# Reviewing an antibody interface with a SnoaL-like domain protein

One arginine stands out on the target, a SnoaL-like domain protein: it projects from a helix into a cluster of acidic side chains on the starting antibody Fv. Two lysines sit on the same helix, and a hydrophobic patch lies alongside.

Target sequence: MMVKEAENLENQENLELFCNEWLNAWTGNKPKNLIDFYADDTYYRDPANSEGINGCEHLLNYFEKLLKRNPNWKWELIELFPTEKGFNFKWKSTIPIGTEQIIEYGMDIVELEPSNKRKIKRNEVYFDRTQFFSTLKKKM

Starting Fv: VH: QVQLQQSGAELMKPGASVKISCKATGYTLTNGIAEWVKQRPGHGLEWIGEIVPRNGDTHYNEKFKGKATFTADKSSNTAYMQLSSLTSEDSAVYYCARVFDLFMDYYDYWGQGTSVTVSS VL: DIKMTQSPSSMYASLGERVTITCKASQDINVVTNWFQQKPGKSPKTLIYRKDNLDDGVPSRFSGSGSGQDYSLTISSLEYEDMGIYYCLQPWQLPETFGSGTKLEIK

Modelled complex:
């Protein structure tokens, strides 16, 4: 019991550390840093790419364009749930728009490469984009 | 309603510079991305580049580096493209367009075009 | 740069005919393809974004399809107002690149 609880706590802490390092790479238009968190044959999906993106080459192309357009957005870990293959987590994003900001909450599924737990094998992003669309279409 | 209003036609001499404006109405310029596209008579469409007005970042097609320069003025809600060292190859209609969705590459509005004619 | 090979370069078709225009990308573009219509003397107008999403106000006779490197625009029953030049665009990788265009004429 005590040994298993210590191992779970260390697993939680290690996953949170990884997640925070990975989330930091989403800020500052550093796509080569961000892609280094992903396995070569990774799968990525978000609401704008609901059919998914397969492999690091395609994902890097997407990150290059996405991060260049969003250099100042920030992503915060709110709560992390370990799973057998990695973790799921709740995040908060802050996207500056002029003098305003968009605050969104969402969740990811994250599965890690079995042979290298610092590489993401599968990443799926889920959030409601309704507020995001409304804010971006706001009239002057 | 969203509208992109471009400046009028320009007749220019070789070696001159021209600045084309693209004024947004019905939305705040910093909420989107401004794309610039060239169309020569009898030729197709050619992507020049884009500006992200909220942070001023620009991305140019390498073919147009040194030829085109993008700026944006938040106070007038207007994006600009300057073309330098004009030659007859720069004679074209130039369009601005908006990408509204930061995650999707969706061109939802186009300006009416600005004709630039460079005399030989 | 990703090359978009659009075909045909021009075509004649009859009213009510099914018309298909194709674009082939020089590499996989992950379904990120837009289609535009340009009528004489006018600016381009968006028809379809991201392979198969129909823009607001575009008639339902227009549809898009494709995956990987191969994409198409279909007009299920040609109408007179559909005459013009059609372009595909890949905005997946910078620089963004257009197909060379397809001039559609009604006979």

All structures and outcomes here are computed predictions, untested by experiment. Numbering runs sequentially along each chain, and each step is compared with the parent sequence, the best design up to that point.

## Step 1: light-chain Asn30→Gly

Light-chain Asn30→Gly is likely a setback. In CDR-L1, the asparagine hydrogen-bonds to the backbone of target Gly52 and rests against target Ile53. Glycine keeps no steady contact, so the missing side chain probably explains the loss.

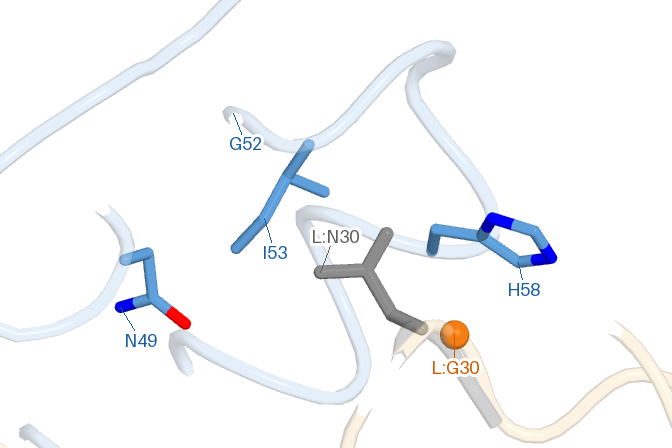
Light-chain Asn30→Gly, with the old side chain in gray, the new residue in orange and target Asn49, Gly52, Ile53 and His58 in blue. Throughout, dashed lines are the polar contacts of just the one model drawn; the description keeps to bonds found in a majority of the models.

## Step 2: heavy-chain Ile33→Trp

Relative to the parent sequence, heavy-chain Ile33→Trp weakens the predicted association. Both side chains lie against target Arg69 from CDR-H1, but with tryptophan, heavy-chain Phe103 loses contact with target Phe132. The larger ring may disturb the neighboring fit.

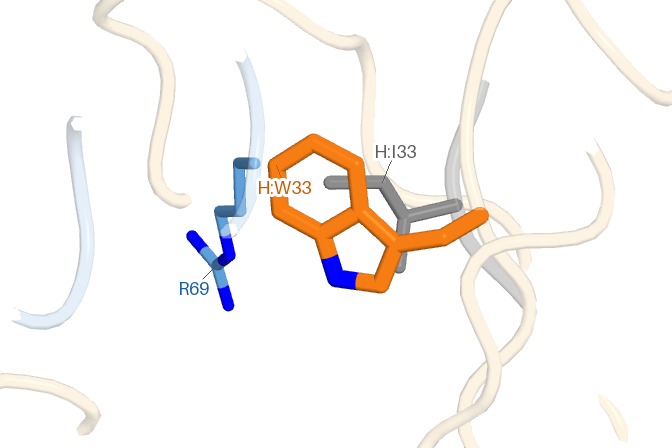
Heavy-chain Ile33→Trp beside target Arg69.

## Step 3: heavy-chain Ile33→Thr

The model suggests that heavy-chain Ile33→Thr leaves affinity lower than before. The smaller, polar threonine hardly reaches target Arg69, and light-chain Gln93 loses its hydrogen bond to target Asn61. Taken with the tryptophan result, this points to a preference for a medium-sized hydrophobic residue, and isoleucine stays.

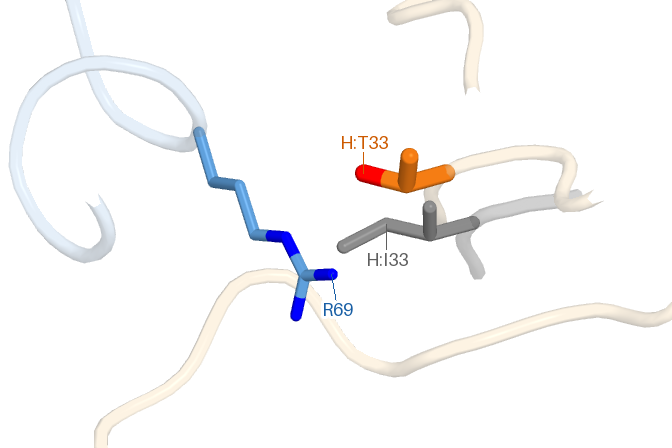
Heavy-chain Ile33→Thr beside target Arg69.

## Step 4: heavy-chain Val99→Lys

The predicted outcome of heavy-chain Val99→Lys is a large loss of engagement. This CDR-H3 valine only grazes target Arg69. Lysine may bring unwelcome bulk and positive charge near that arginine, but the variant cannot be placed reliably on the target, so no contacts confirm this.

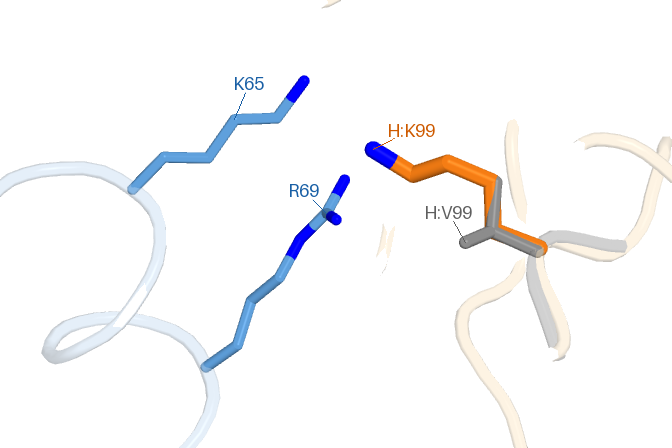
Heavy-chain Val99→Lys laid onto the parent's pose, with target Lys65 and Arg69.

## Step 5: heavy-chain His59→Ser

The binder bearing heavy-chain His59→Ser is expected to stick to the target better than the parent sequence. Where histidine leans on target Lys68, serine hydrogen-bonds to it. The smaller residue seems to let CDR-H2 settle closer: heavy-chain Asp57 and the backbone of heavy-chain Thr58 now engage that lysine, and heavy-chain Val52 meets target Arg69.

Some contacts go, including the salt bridge from light-chain Glu96 to target Arg69, but the gains apparently outweigh them. The edit is carried forward.

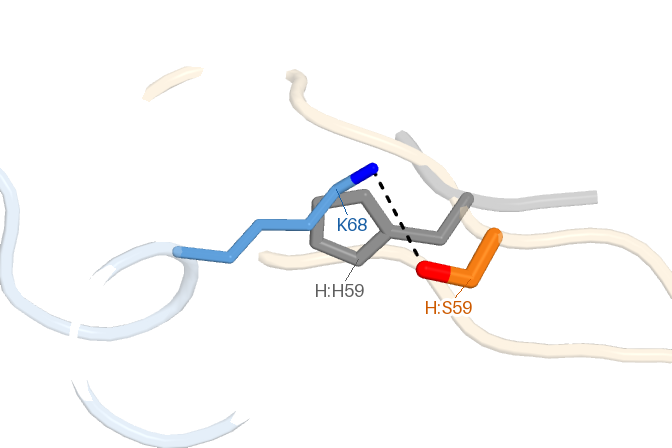
Heavy-chain His59→Ser beside target Lys68.

## Step 6: light-chain Leu94→Trp

Carrying light-chain Leu94→Trp, the modelled complex appears more stable than the parent's. Leucine in CDR-L3 touches target Lys65, whereas tryptophan spans target Lys65 and Lys68, its broad ring plausibly suiting their hydrocarbon stems. Heavy-chain Asp57 also gains a salt bridge to target Lys68, and heavy-chain Arg54 a hydrogen bond to target Asn70. The edit joins the parent sequence.

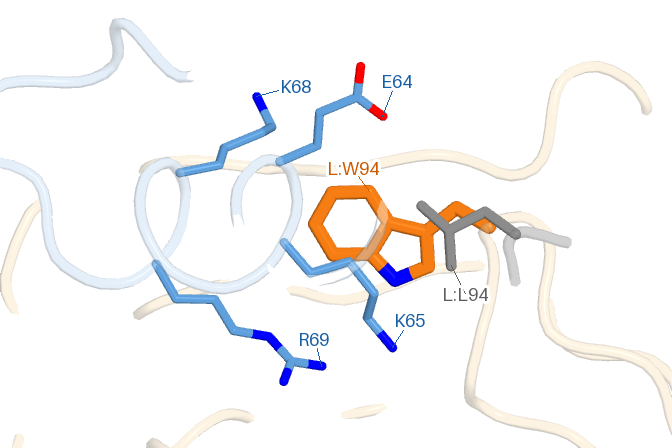
Light-chain Leu94→Trp with target Glu64, Lys65, Lys68 and Arg69.

## Step 7: heavy-chain Thr30→Glu and light-chain Trp94→Pro

Heavy-chain Thr30→Glu with light-chain Trp94→Pro is likely a major setback. The CDR-H1 residue only brushes target Ile97 and Gly98, before and after. Proline gives up the packing across target Lys65 and Lys68, and the heavy-chain bonds gained in step 6 disappear. That makes proline the likelier cause, though neither edit is tested alone.

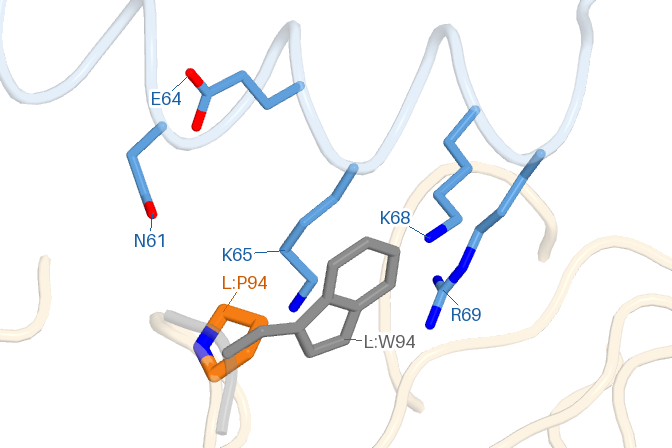
Light-chain Trp94→Pro with target Asn61, Glu64, Lys65, Lys68 and Arg69.

## Step 8: heavy-chain Glu35→Trp

Relative to the parent sequence, heavy-chain Glu35→Trp weakens the computed association. Glutamate in CDR-H1 forms a salt bridge with target Arg69, while tryptophan finds no lasting partner. Heavy-chain Arg54 and Asp57 also lose their step 6 bonds. Lost charge pairing and added bulk could both contribute.

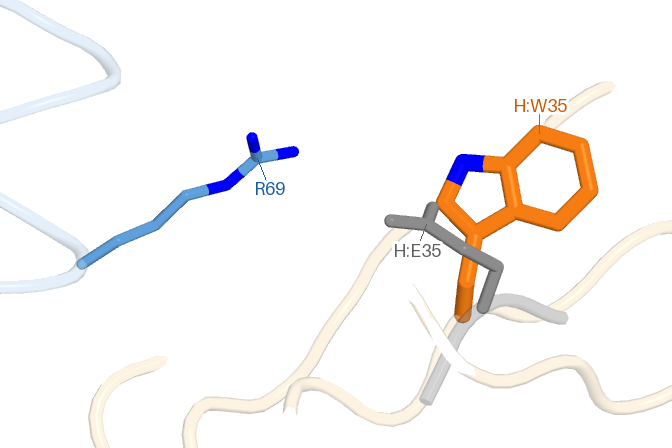
Heavy-chain Glu35→Trp beside target Arg69.

## Step 9: heavy-chain Glu35→Trp and light-chain Trp92→Leu

The model suggests that heavy-chain Glu35→Trp with light-chain Trp92→Leu leaves affinity lower than the parent's. The glutamate's bridge to target Arg69 is again missing. In CDR-L3, leucine still meets target His58 and Asn61 but not Ile53 or Tyr62, which the tryptophan reaches. New CDR-L1 contacts with target His58 do not rescue the pair, and leucine's own effect remains uncertain.

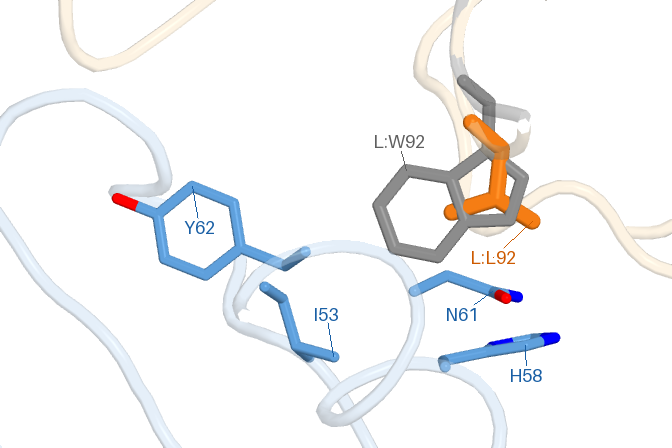
Light-chain Trp92→Leu with target Ile53, His58, Asn61 and Tyr62.

## Step 10: heavy-chain Thr58→Val

The predicted outcome of heavy-chain Thr58→Val is essentially no change in engagement. Either CDR-H2 residue hydrogen-bonds to target Lys68 through its backbone, which probably explains why a similarly shaped side chain is tolerated. Threonine stays.

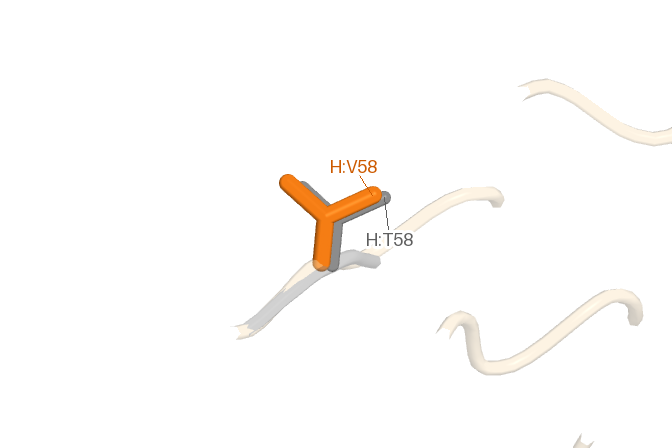
Heavy-chain Thr58→Val, with no target residue close enough to be drawn.

## Step 11: heavy-chain Leu102→Phe

The binder bearing heavy-chain Leu102→Phe is expected to stick about as well as the parent sequence. Leucine in CDR-H3 nestles against target Phe132 and Leu136. Phenylalanine instead contacts target Asn70 and makes a backbone hydrogen bond with target Arg69. The trade appears even, and leucine is retained.

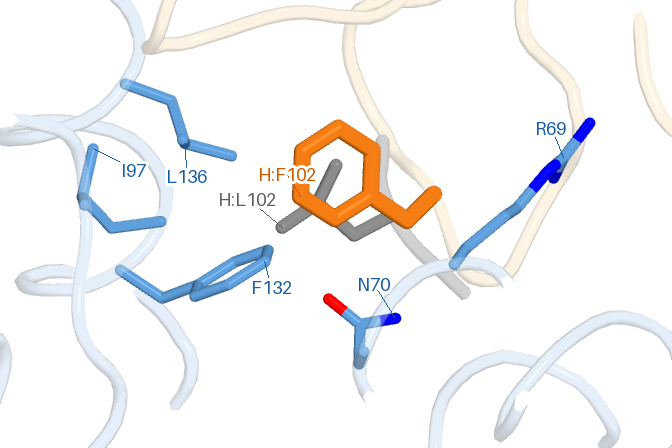
Heavy-chain Leu102→Phe with target Arg69, Asn70, Ile97, Phe132 and Leu136.

## Step 12: heavy-chain Arg54→Trp and Asp105→Gly

Carrying heavy-chain Arg54→Trp and Asp105→Gly, the modelled complex appears less stable than the parent's. In CDR-H2, hydrogen bonds to target Asn70 and the target Arg69 backbone give way to contact with target Gly98. In CDR-H3, glycine removes salt bridges to target Lys65 and Arg69. Either loss of polar pairing could be responsible.

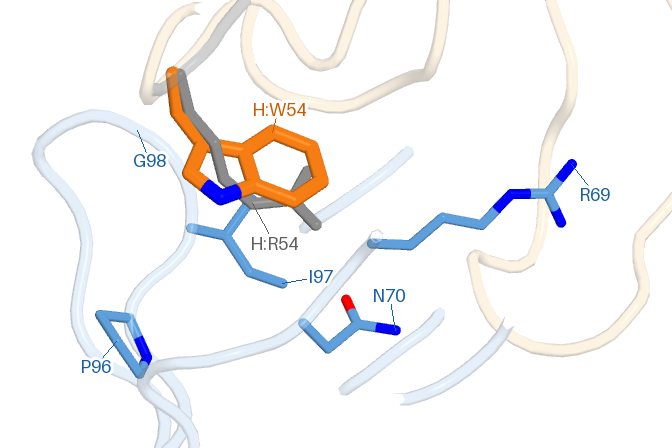
Heavy-chain Arg54→Trp with target Arg69, Asn70, Pro96, Ile97 and Gly98.

## Step 13: light-chain Asp28→Thr

Light-chain Asp28→Thr is likely a setback. Aspartate in CDR-L1 sits against target His58, which threonine scarcely touches. Light-chain Trp92 also loses its packing with target Asn61, and the step 6 heavy-chain bonds drop out, suggesting a shift that spreads beyond this loop.

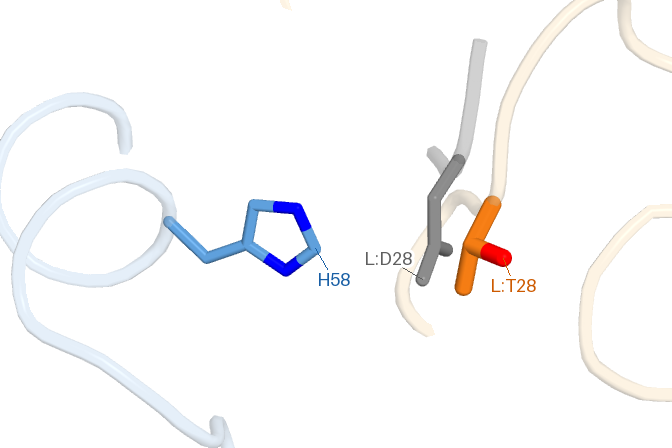
Light-chain Asp28→Thr beside target His58.

## Step 14: heavy-chain Met104→Phe

Relative to the parent sequence, heavy-chain Met104→Phe does not appreciably alter the predicted association. Both CDR-H3 side chains cover target Ala48, and the ring finds no further partner. Either hydrophobic residue seems adequate, and methionine remains.

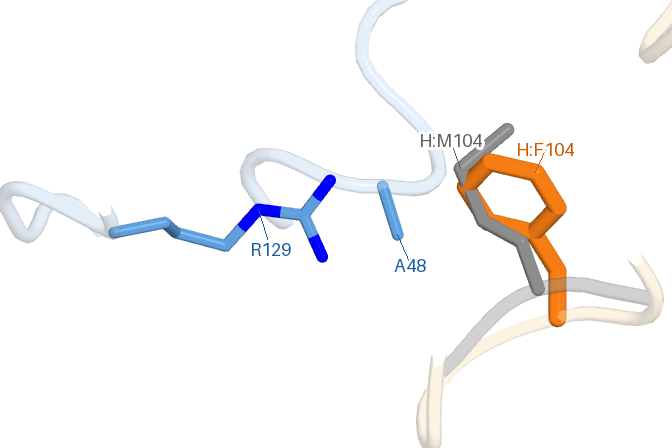
Heavy-chain Met104→Phe with target Ala48 and Arg129.

## Step 15: light-chain Lys51→Arg

The model suggests that light-chain Lys51→Arg leaves affinity about where it is. Both residues form a salt bridge from CDR-L2 to target Glu51, so either positive group appears to serve. Lysine is kept.

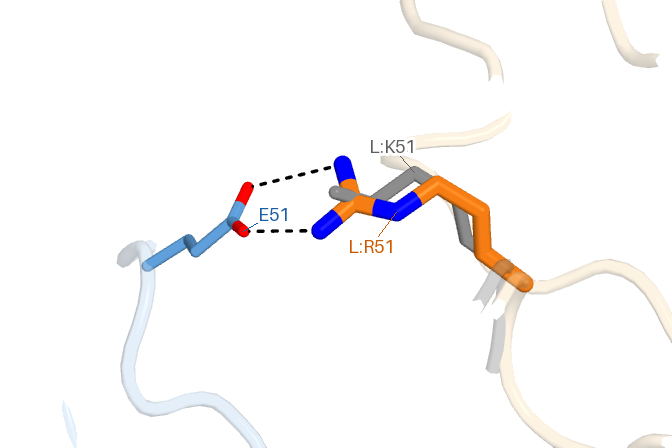
Light-chain Lys51→Arg beside target Glu51.

## Step 16: heavy-chain Gly26→Val and Asn31→Arg

The predicted outcome of heavy-chain Gly26→Val with Asn31→Arg is improved engagement. In CDR-H1, glycine merely skims target Lys139, whereas valine makes a backbone-to-backbone hydrogen bond with target Met140.

Arginine keeps the asparagine's contacts with target Ile97 and Leu136 and adds a salt bridge to target Glu100. It also lies along target Lys138 and hydrogen-bonds to its backbone, despite their like charges. The loop's longer reach plausibly helps, but neither edit can be credited alone. Both are carried forward.

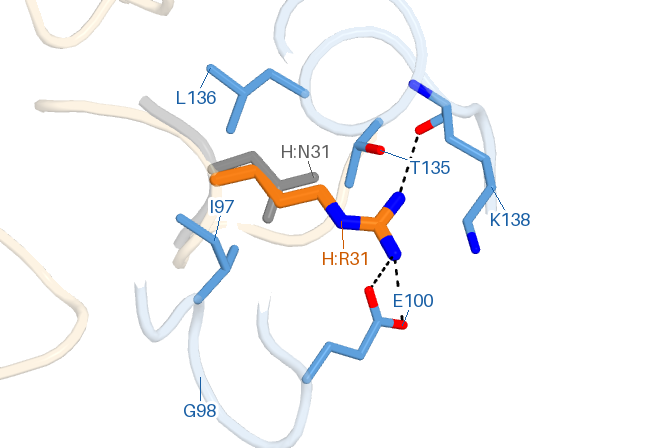
Heavy-chain Asn31→Arg with target Ile97, Gly98, Glu100, Thr135, Leu136 and Lys138.

## The resulting design and what the target favors

The best design combines heavy-chain Gly26→Val, Asn31→Arg and His59→Ser with light-chain Leu94→Trp. It is predicted to bind far better than the starting Fv, with a confidently modelled interface.

Final Fv: VH: QVQLQQSGAELMKPGASVKISCKATVYTLTRGIAEWVKQRPGHGLEWIGEIVPRNGDTSYNEKFKGKATFTADKSSNTAYMQLSSLTSEDSAVYYCARVFDLFMDYYDYWGQGTSVTVSS VL: DIKMTQSPSSMYASLGERVTITCKASQDINVVTNWFQQKPGKSPKTLIYRKDNLDDGVPSRFSGSGSGQDYSLTISSLEYEDMGIYYCLQPWQWPETFGSGTKLEIK

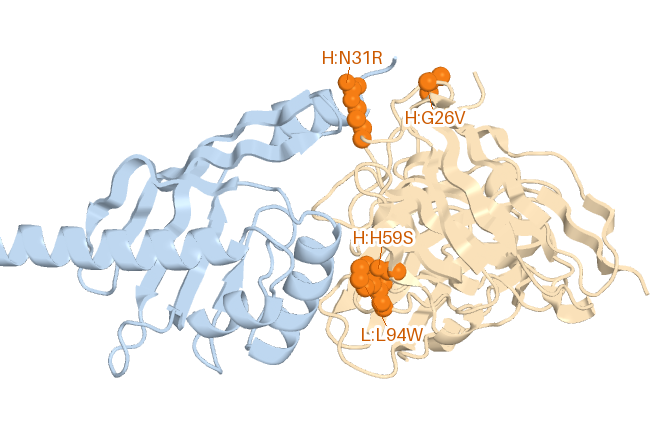
The whole final complex, with the target in pale blue, the binder in pale orange and side chains that differ from the start as orange spheres.

The predictions favor acidic residues facing the target's basic helix. Heavy-chain Glu35 and Glu50 pair with target Arg69, heavy-chain Asp105 and light-chain Glu96 with target Lys65 and Arg69, and heavy-chain Asp57 with target Lys68. Around them, the preferred shapes are a medium hydrophobic residue at heavy-chain 33, a small one at heavy-chain 59 and a broad aromatic at light-chain 94. Heavy-chain Ser59 shows no steady contact in the final complex, so its value may lie in making room.

Heavy-chain Phe100, Leu102 and Phe103 cover the hydrophobic patch around target Trp73, Phe132 and Phe133, while light-chain Trp92 covers target Ile53 and Tyr62. At the edges, the predictions favor keeping light-chain Asp28 and Asn30 and taking heavy-chain Val26 and Arg31 together. Conservative edits at heavy-chain 58, 102 and 104 and light-chain 51 bring no clear predicted gain.

The predictions argue against lysine at heavy-chain 99, against replacing the acids around target Arg69 with uncharged residues and, on the evidence of a paired edit, against proline at light-chain 94.